Engineer: What is the target here?

Analyst: It is a response regulator receiver domain-containing protein from Flavobacteriaceae, and the sequence may be only one domain of it. Receiver domains are the signalling modules that accept a phosphate in bacterial two-component systems.

Engineer: These are the two chains we start from, each numbered from its first residue.
Target: MTKKSNLISRIILVDDDEDDRDLFAEAFQSLNLKSDFVQFKNGQELLDYIKEIDHSIATLVFLDLNMPIISGMEVLKQLRKTLNINDVFITIYSTSSSQKDVENAYNFGANGYLRKPSNFQHLCKLIYKAIDTVTTNRGNEVAKEEFVLK
Starting binder: SPFDFLSEDELKFRFRMRAIEYYIEQGDEEGFNKYVLNEEAFLEKFEEFKKWAEEKGITATTVDEVKKDAREFLESQ

In silico complex, binder last:
Amino acid sequence: MTKKSNLISRIILVDDDEDDRDLFAEAFQSLNLKSDFVQFKNGQELLDYIKEIDHSIATLVFLDLNMPIISGMEVLKQLRKTLNINDVFITIYSTSSSQKDVENAYNFGANGYLRKPSNFQHLCKLIYKAIDTVTTNRGNEVAKEEFVLK
Amino acid sequence: SPFDFLSEDELKFRFRMRAIEYYIEQGDEEGFNKYVLNEEAFLEKFEEFKKWAEEKGITATTVDEVKKDAREFLESQ
Repeated sequence: MTKKSNLISRIILVDDDEDDRDLFAEAFQSLNLKSDFVQFKNGQELLDYIKEIDHSIATLVFLDLNMPIISGMEVLKQLRKTLNINDVFITIYSTSSSQKDVENAYNFGANGYLRKPSNFQHLCKLIYKAIDTVTTNRGNEVAKEEFVLK
Repeated sequence: SPFDFLSEDELKFRFRMRAIEYYIEQGDEEGFNKYVLNEEAFLEKFEEFKKWAEEKGITATTVDEVKKDAREFLESQ
């Protein structure tokens, strides 16, 4: 008999803002999560990396929208051309609260939407909630009312 | 064990998640820093949670039940 693992083995952060990356990394380290942690400062680095990894390893990407050259929304669309919602989990991680961005992210196949919080404790909470949401919904489409994490 | 359907690591993750929510809801920054971010203190609290659940005769079968049990434990502290 084998107990099902519902946890994420690899977390990827893509964000062009060094301060936001540092704060996220600090929260990740403080939470003593057992997953691997990888950071990229632009969307192209993620696109190159994701081609080379084993997709059977449960992976969750926190993806910033407002990046130069290639936006997070374009990265999401490109990833979903070949990787479905169960191949890699993608949570949008953005300062934007616009309904248009939320709806586009949902329609383009993100697993969740997370507005960047104003404090460290809430960042810790939202990292955990993003993991909980994708592991609870594994194999299923995300209900629209659960898509924006709070 | 009242939570046999989860691995130890998953149970720990779910308990920490509920503790995070609890201390934020209470506005208790000191409790957050002491019991969420300090691994030794967290593990002591987690062991207390498991013992409390055994004494209460809890038999959870879903993650939602674990979350409710964890909240009840934290509120009783």

Engineer: Where on the target does the binder sit?

Analyst: On one side of the target's last long helix, roughly Phe120 to Thr136, plus the end of an earlier helix at Ser30 and Leu31, the loop Asn32 to Lys34, and the N-terminal stretch around Lys3 to Leu7. It is a mixed surface. Leu7, Leu33, Tyr128 and Ile131 offer greasy or aromatic contact, Lys34, Lys125 and Lys129 carry positive charge, and Asp132 carries negative charge.

The binder is a 77-residue minibinder with four helices, and its first helix does most of the work. In the starting model, binder Phe13 reaches Leu7, Leu33, Tyr128, Ile131 and Asp132 of the target, while binder Arg14 pairs with Asp132.

Engineer: How far can we trust any of this?

Analyst: Nobody has measured binding; both the structures and the effects described here are computed by a structure prediction model. Whether any of these designs really binds is unknown.

Engineer: Round 1 makes two mutations to the starting design: Asp4Glu in the N-terminal loop and Ile20Met in helix 1. What happens?

Analyst: With Asp4Glu and Ile20Met together, predicted binding is far stronger, and the pair becomes the current lead. Residue 4 keeps the same backbone hydrogen bond to target Lys3. Residue 20 changes more: Ile20 packs against Lys125 and Tyr128, whereas Met20 also reaches Leu31 and Cys124. A longer, flexible greasy side chain probably covers more of this patch, though the round doesn't separate the two mutations.

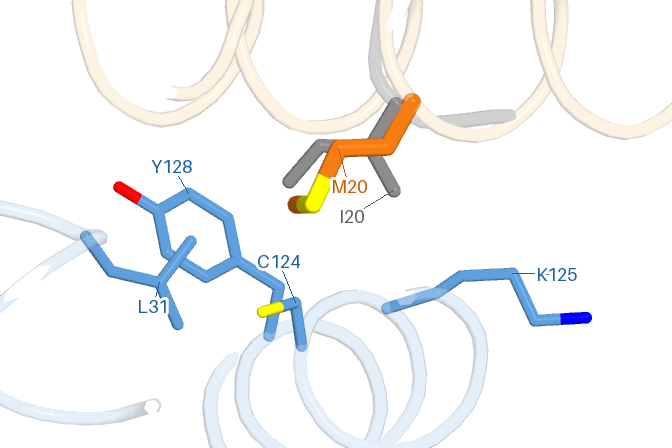
Close-up of Ile20Met, with the old side chain in gray, the new one in orange and target residues Leu31, Cys124, Lys125 and Tyr128 in blue. The close-ups each come from a single predicted structure, whose polar contacts are dashed; the text goes by what most predictions agree on, which may be fewer bonds.

Engineer: Round 2 adds Met17Leu in helix 1 and Gly31Ser in helix 2. Does the lead change?

Analyst: Yes. The design with Met17Leu and Gly31Ser is a better predicted binder, so both are carried forward. The contacts don't really say why. Leu17 touches the same target residues as Met17 did, namely Tyr128, Lys129 and Asp132, and residue 31 has no steady target contact before or after. Nearby, binder Arg18 now pairs with Asp132 in place of binder Lys67, but it also sits close to target Lys129, which has the same charge.

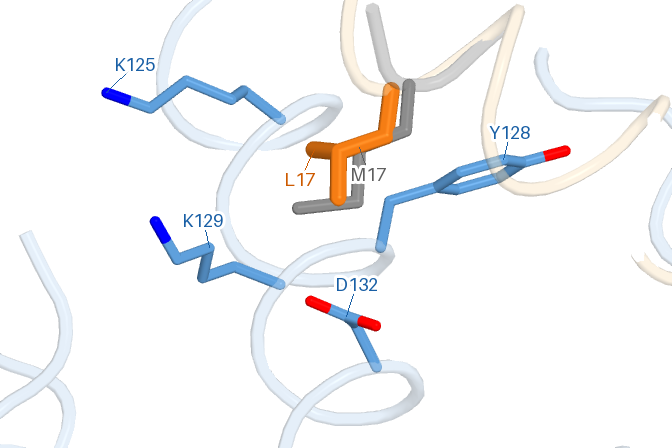
Close-up of Met17Leu, with target residues Lys125, Tyr128, Lys129 and Asp132 drawn.

Engineer: Round 3 tries two aromatics, Phe5Trp in the N-terminal loop and Glu39Tyr in helix 3. How do they do?

Analyst: Phe5Trp plus Glu39Tyr ranks worse than the current lead in the predictions, so neither is kept. Trp5 only grazes target Lys3, where Phe5 had no steady contact. Glu39 hydrogen-bonds to target Asn32 and packs against it; Tyr39 makes only glancing contact there. Met20 also loses Leu31 and Cys124, while Arg16 gains contact with Leu31. Losing the polar contact at Asn32 may contribute, but the two mutations can't be told apart.

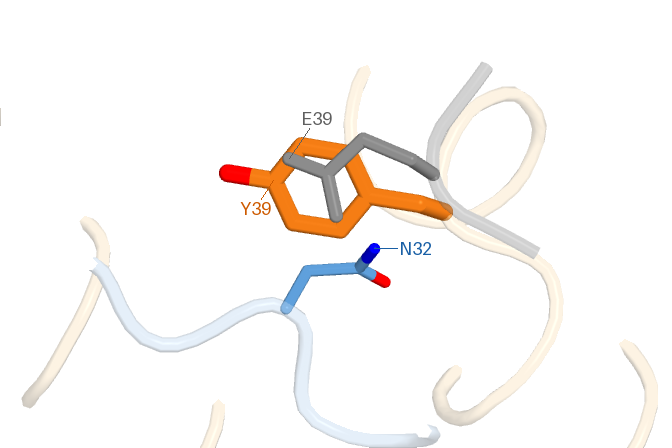
Close-up of Glu39Tyr, with target residue Asn32 drawn.

Engineer: Round 4 is a single mutation in helix 1, Arg18Met. It swaps a charged side chain for a greasy one. Is that a gain or a loss?

Analyst: A gain: Arg18Met is predicted to be helpful, and it joins the current lead. Arg18 had paired with target Asp132 while sitting near the like-charged Lys129. Met18 makes no steady target contact at all, and binder Lys67 takes over the salt bridge to Asp132. The likely benefit is relief from that repulsion, with the useful charge pair supplied from elsewhere.

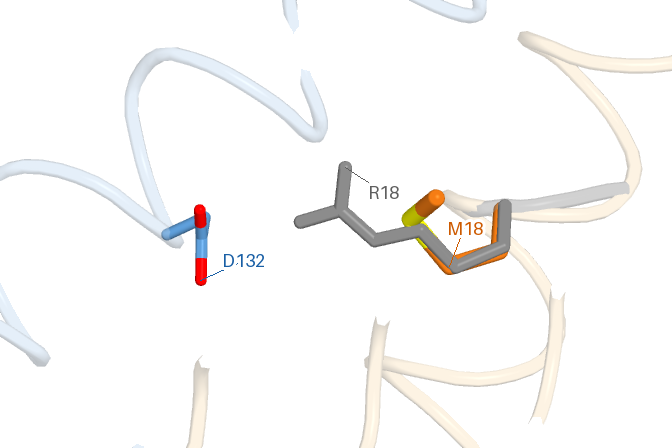
Close-up of Arg18Met, with target residue Asp132 drawn.

Engineer: Round 5 changes two helix 1 residues, Glu10Arg and Phe13Met. What does the model make of them?

Analyst: Glu10Arg with Phe13Met is a much poorer predicted binder, and the lead stands. The model no longer places the binder with any confidence, so there are no new contacts to read. What is at stake is clear from the lead. Glu10 packs on Ser5, Asn6 and Leu7 and its side chain hydrogen-bonds to the backbone of Asn6, while Phe13 spans Leu7, Leu33, Tyr128, Ile131 and Asp132. Either change could be to blame.

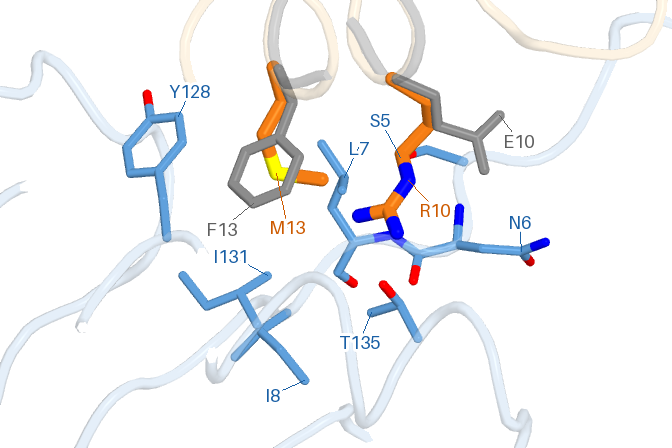
Close-up of Glu10Arg and Phe13Met, with the variant laid onto the earlier design's pose and target residues Ser5, Asn6, Leu7, Ile8, Tyr128, Ile131 and Thr135 drawn.

Engineer: Round 6 pairs Arg14Trp in helix 1 with Glu39Thr in helix 3. Where does that land?

Analyst: Arg14Trp and Glu39Thr together leave predicted binding about level, so the current lead is unchanged. Arg14 forms a salt bridge with target Asp132 and hydrogen bonds to Thr135 and Thr136. Trp14 keeps a hydrogen bond to Asp132 and packs on Thr135. Thr39 merely brushes Asn32, and Glu10 loses its packing on Asn6. Trp14's remaining contacts may offset what is lost, but the round can't show that.

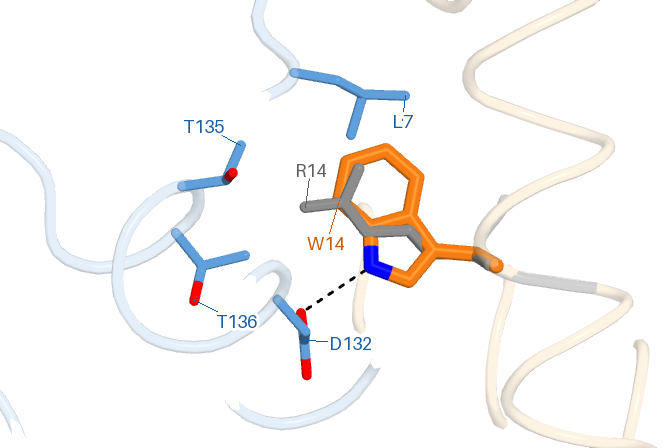
Close-up of Arg14Trp, with target residues Leu7, Asp132, Thr135 and Thr136 drawn.

Engineer: Round 7 takes position 10 alone, with Glu10Leu. Does a greasy side chain work there?

Analyst: Not according to the model: Glu10Leu is inferior by the score and is dropped. Leu10 still packs on target Leu7 but loses Ser5, Asn6 and the hydrogen bond to Asn6's backbone. Next door, Asp9 loses its salt bridge with Lys34, and Phe13 loses Leu33. Leucine cannot make the side-chain hydrogen bond that glutamate makes, which probably accounts for part of the drop.

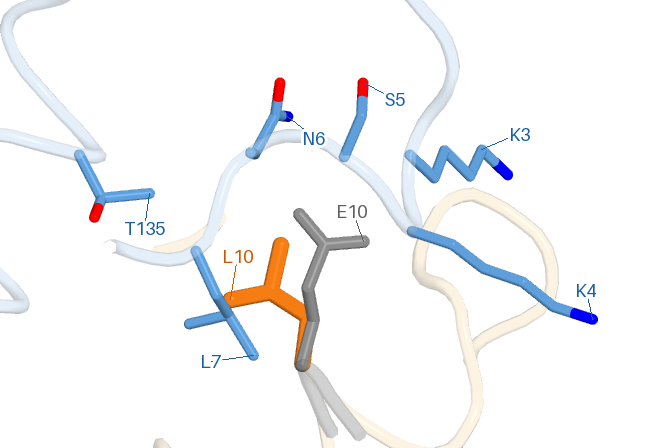
Close-up of Glu10Leu, with target residues Lys3, Lys4, Ser5, Asn6, Leu7 and Thr135 drawn.

Engineer: Round 8 is Arg16Lys in helix 1, one positive side chain for another. Any effect?

Analyst: Almost none. Arg16Lys is predicted to be harmless, but it doesn't displace the current lead. Arg16 packs on target Tyr128 and hydrogen-bonds to it; Lys16 still packs on Tyr128 and hydrogen-bonds to the backbone of Leu31 instead. A long, positively charged side chain seems to be enough here.

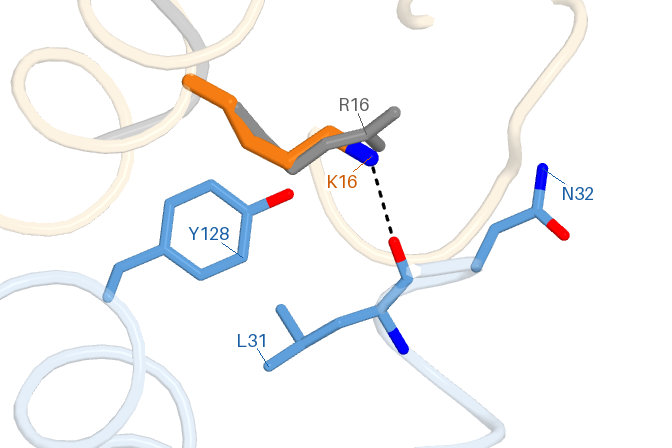
Close-up of Arg16Lys, with target residues Leu31, Asn32 and Tyr128 drawn.

Engineer: Round 9 shortens an acid in helix 1: Glu21Asp. Does the length matter?

Analyst: Hardly, by this prediction. Glu21Asp scores about even with the lead, which stays as it is. Glu21 packs on target Lys125 and pairs with Lys129, whereas Asp21 both packs on and pairs with Lys125. With two lysines close by, either acid can find a positive partner, which may be why the change costs so little.

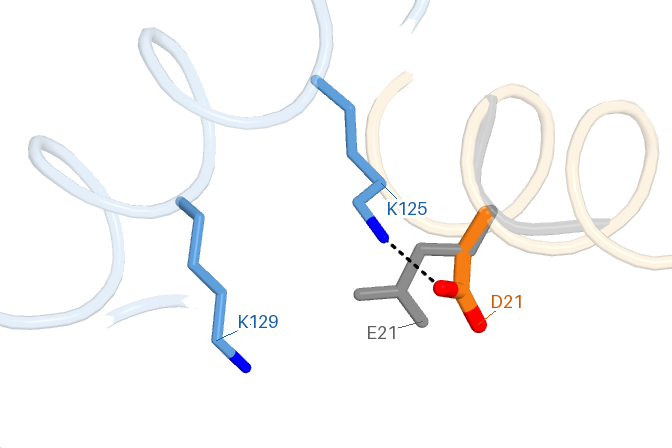
Close-up of Glu21Asp, with target residues Lys125 and Lys129 drawn.

Engineer: Round 10 goes back to position 16 with Arg16Trp. What does a large aromatic do?

Analyst: Arg16Trp makes predicted binding far weaker, and it isn't kept. Trp16 does pack on target Asn32 and Tyr128, so it isn't short of contact. It lacks the positive charge, though, and the hydrogen bond to Tyr128 is gone. The added packing apparently doesn't make up for that.

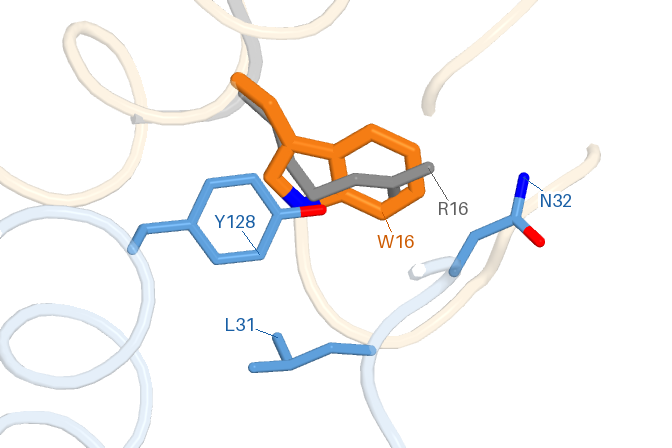
Close-up of Arg16Trp, with target residues Leu31, Asn32 and Tyr128 drawn.

Engineer: Round 11 tests Glu39His on its own, in helix 3. How does it compare?

Analyst: Glu39His is predicted to be harmful, so Glu39 stays in the lead. His39 only skims target Asn32, without the hydrogen bond or the packing that Glu39 provides. Arg16 picks up contact with Leu31, and Phe32 with Cys124, yet Glu10 loses its packing on Asn6. The weaker hold on Asn32 is a plausible cause.

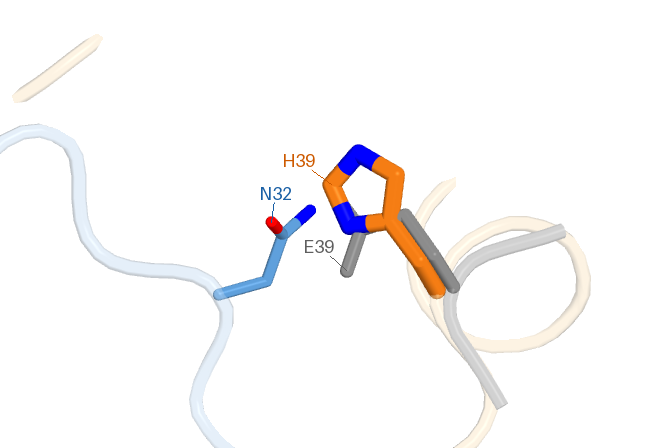
Close-up of Glu39His, with target residue Asn32 drawn.

Engineer: Round 12 combines two helix 1 mutations, Phe13Tyr and Arg16Thr. The first adds only a hydroxyl. Is it tolerated?

Analyst: The pair isn't. Phe13Tyr with Arg16Thr ranks far worse in the predictions, and the lead holds. Tyr13 gains a hydrogen bond to the backbone of target Tyr128 but loses Leu7 and Leu33. Thr16 still packs on Tyr128, without the hydrogen bond. A more polar ring may suit the greasy pocket less well, but Thr16 is also short and uncharged, so the blame can't be divided.

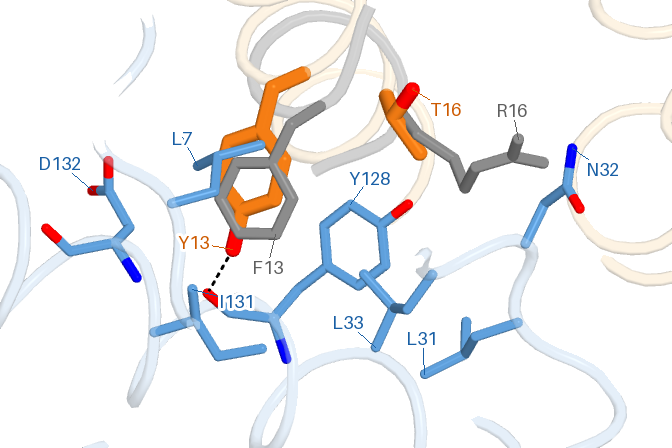
Close-up of Phe13Tyr and Arg16Thr, with target residues Leu7, Leu31, Asn32, Leu33, Tyr128, Ile131 and Asp132 drawn.

Engineer: Round 13 puts Phe13His together with Ile24Leu, both in helix 1. What comes of it?

Analyst: Phe13His plus Ile24Leu is a far poorer predicted binder and goes no further. His13 hydrogen-bonds to target Tyr128 and Asp132 but gives up Leu7, Leu33 and Ile131. Leu24 packs on Gln121, His122 and Lys125, just as Ile24 did. Asp9 also loses its pairing with Lys34. The smaller, more polar ring at 13 is the likelier problem, though this round doesn't isolate it.

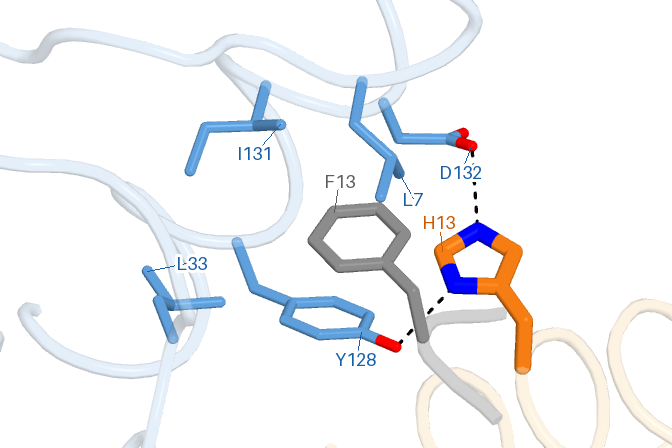
Close-up of Phe13His, with target residues Leu7, Leu33, Tyr128, Ile131 and Asp132 drawn.

Engineer: Round 14 reverses the charge at position 10 with Glu10Lys, alone this time. And the result?

Analyst: A large loss: Glu10Lys weakens predicted binding severely, and the current lead keeps Glu10. All of Glu10's contacts with Ser5, Asn6 and Leu7 disappear, and Lys10 ends up near target Arg138, which is also positive. Asp9 trades its salt bridge with Lys34 for a hydrogen bond to Ser5. Repulsion between like charges probably adds to the lost contacts.

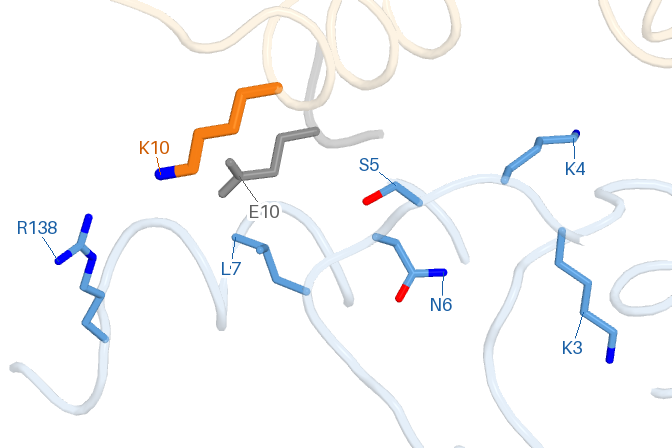
Close-up of Glu10Lys, with target residues Lys3, Lys4, Ser5, Asn6, Leu7 and Arg138 drawn.

Engineer: Round 15 combines Arg16Met in helix 1 with Leu37Ser in helix 2. Does the binder hold its place?

Analyst: No. With Arg16Met and Leu37Ser, the design is vastly inferior by the score, and the modelled binder shifts on the target. Neither Met16 nor Ser37 has a steady target contact. Before, Arg16 held Tyr128, while Leu37 only lightly touched Ser30, Phe120 and Cys124. Losing Arg16's charge and hydrogen bond may matter more, but the two came together.

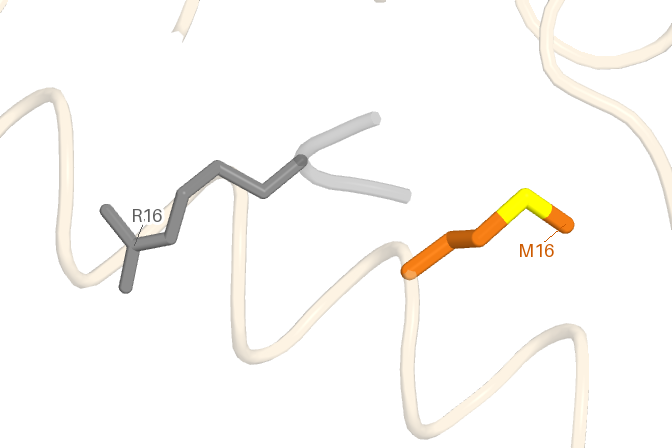
Close-up of Arg16Met, with the old binder laid onto the new pose and no target residue close enough to be drawn.

Engineer: Round 16 places two aromatics in the N-terminal loop, Glu4Tyr and Leu6Phe. Do they find anything to hold?

Analyst: Very little: Glu4Tyr and Leu6Phe leave the predicted ranking essentially where it was, and the lead is kept. Tyr4 adds packing on target Met1 and retains the backbone hydrogen bond to Lys3. Phe6 only grazes Lys3, as Leu6 did. That bond comes from the binder's backbone, which may be why the side chain at 4 matters little.

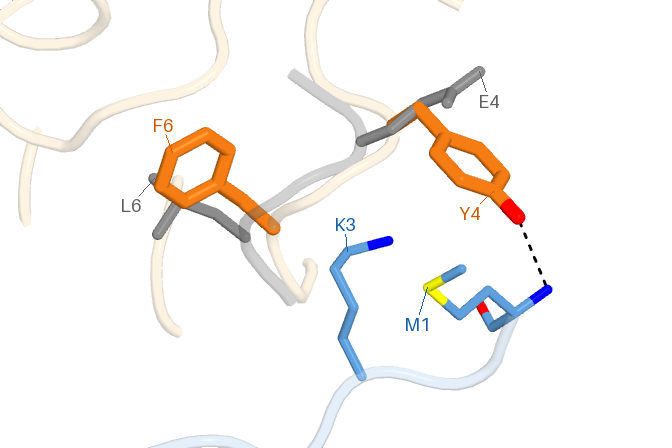
Close-up of Glu4Tyr and Leu6Phe, with target residues Met1 and Lys3 drawn.

Engineer: Round 17 is Asn33Ser in helix 2. Does this small polar swap register?

Analyst: Asn33Ser makes no real difference to predicted binding, so the lead stays put. Asn33 hydrogen-bonds to target Gln121, and Ser33 has no steady contact. That single hydrogen bond seems to contribute little in the model.

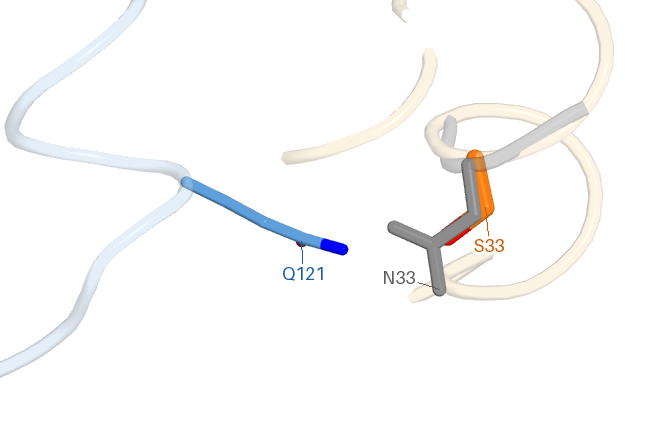
Close-up of Asn33Ser, with target residue Gln121 drawn.

Engineer: Round 18 changes Arg14Tyr and Met20Ser, both in helix 1. How does that fare?

Analyst: Arg14Tyr and Met20Ser together rank worse, and the lead is unchanged. Tyr14 barely reaches target Asp132 and Thr135. Ser20 keeps Lys125 but loses Leu31, Cys124 and Tyr128. Serine is too short and polar to replace methionine's greasy reach, which may explain much of the loss, although Arg14 changed as well.

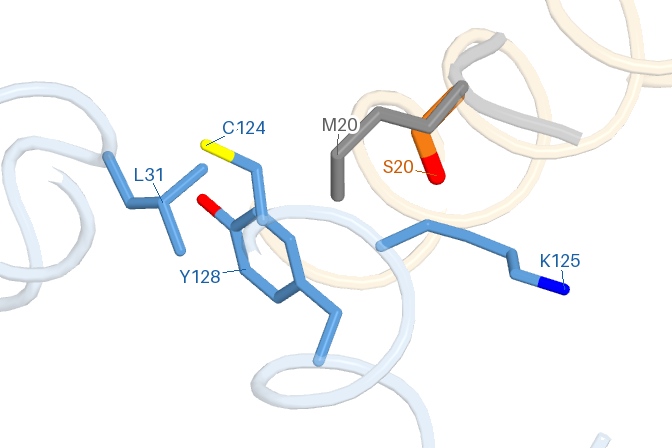
Close-up of Met20Ser, with target residues Leu31, Cys124, Lys125 and Tyr128 drawn.

Engineer: Which design is best overall, then?

Analyst: The lead from round 4. It carries Asp4Glu, Met17Leu, Arg18Met, Ile20Met and Gly31Ser, and it is predicted to bind far better than the starting design, with a confidently modelled interface.
Best design: SPFEFLSEDELKFRFRLMAMEYYIEQGDEESFNKYVLNEEAFLEKFEEFKKWAEEKGITATTVDEVKKDAREFLESQ

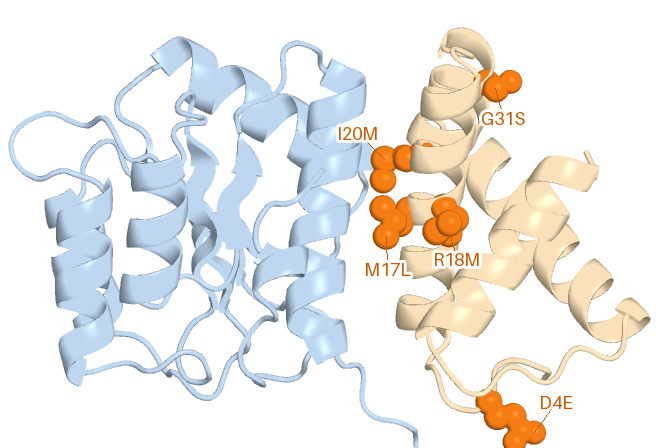
The whole final complex, with the target in pale blue, the binder in pale orange and the side chains that differ from the start as orange spheres.

Engineer: What does this target want from a binder?

Analyst: The predictions favor a first helix that sets greasy side chains against the target's last helix and places charges precisely around them. Position 13 favors phenylalanine, which spans Leu7, Leu33, Tyr128 and Ile131. Methionine, tyrosine and histidine all came with large predicted losses, though always beside another mutation. Position 20 favors a long, flexible greasy side chain such as methionine, again with the caveat that it was never tested alone.

Engineer: And the charged positions?

Analyst: Position 10 favors glutamate, for its contacts with Ser5, Asn6 and Leu7. Leucine and lysine each do worse alone, lysine much more so. Position 16 favors a long positive side chain: lysine matches arginine, while tryptophan alone is far worse. Position 21 accepts either acid, facing Lys125 and Lys129. At 39, glutamate is the safer choice beside Asn32, since histidine alone is worse, but threonine came through in a pair at no net cost. Arg14 is less clear, because it was only ever changed along with something else.

Engineer: What should a designer avoid?

Analyst: The predictions advise against positive charge near Lys129 or Arg138, and against giving up the charge at position 16 for extra packing. They also suggest spending little effort on position 33 or on the side chains at 4 and 6, where changes hardly move the result.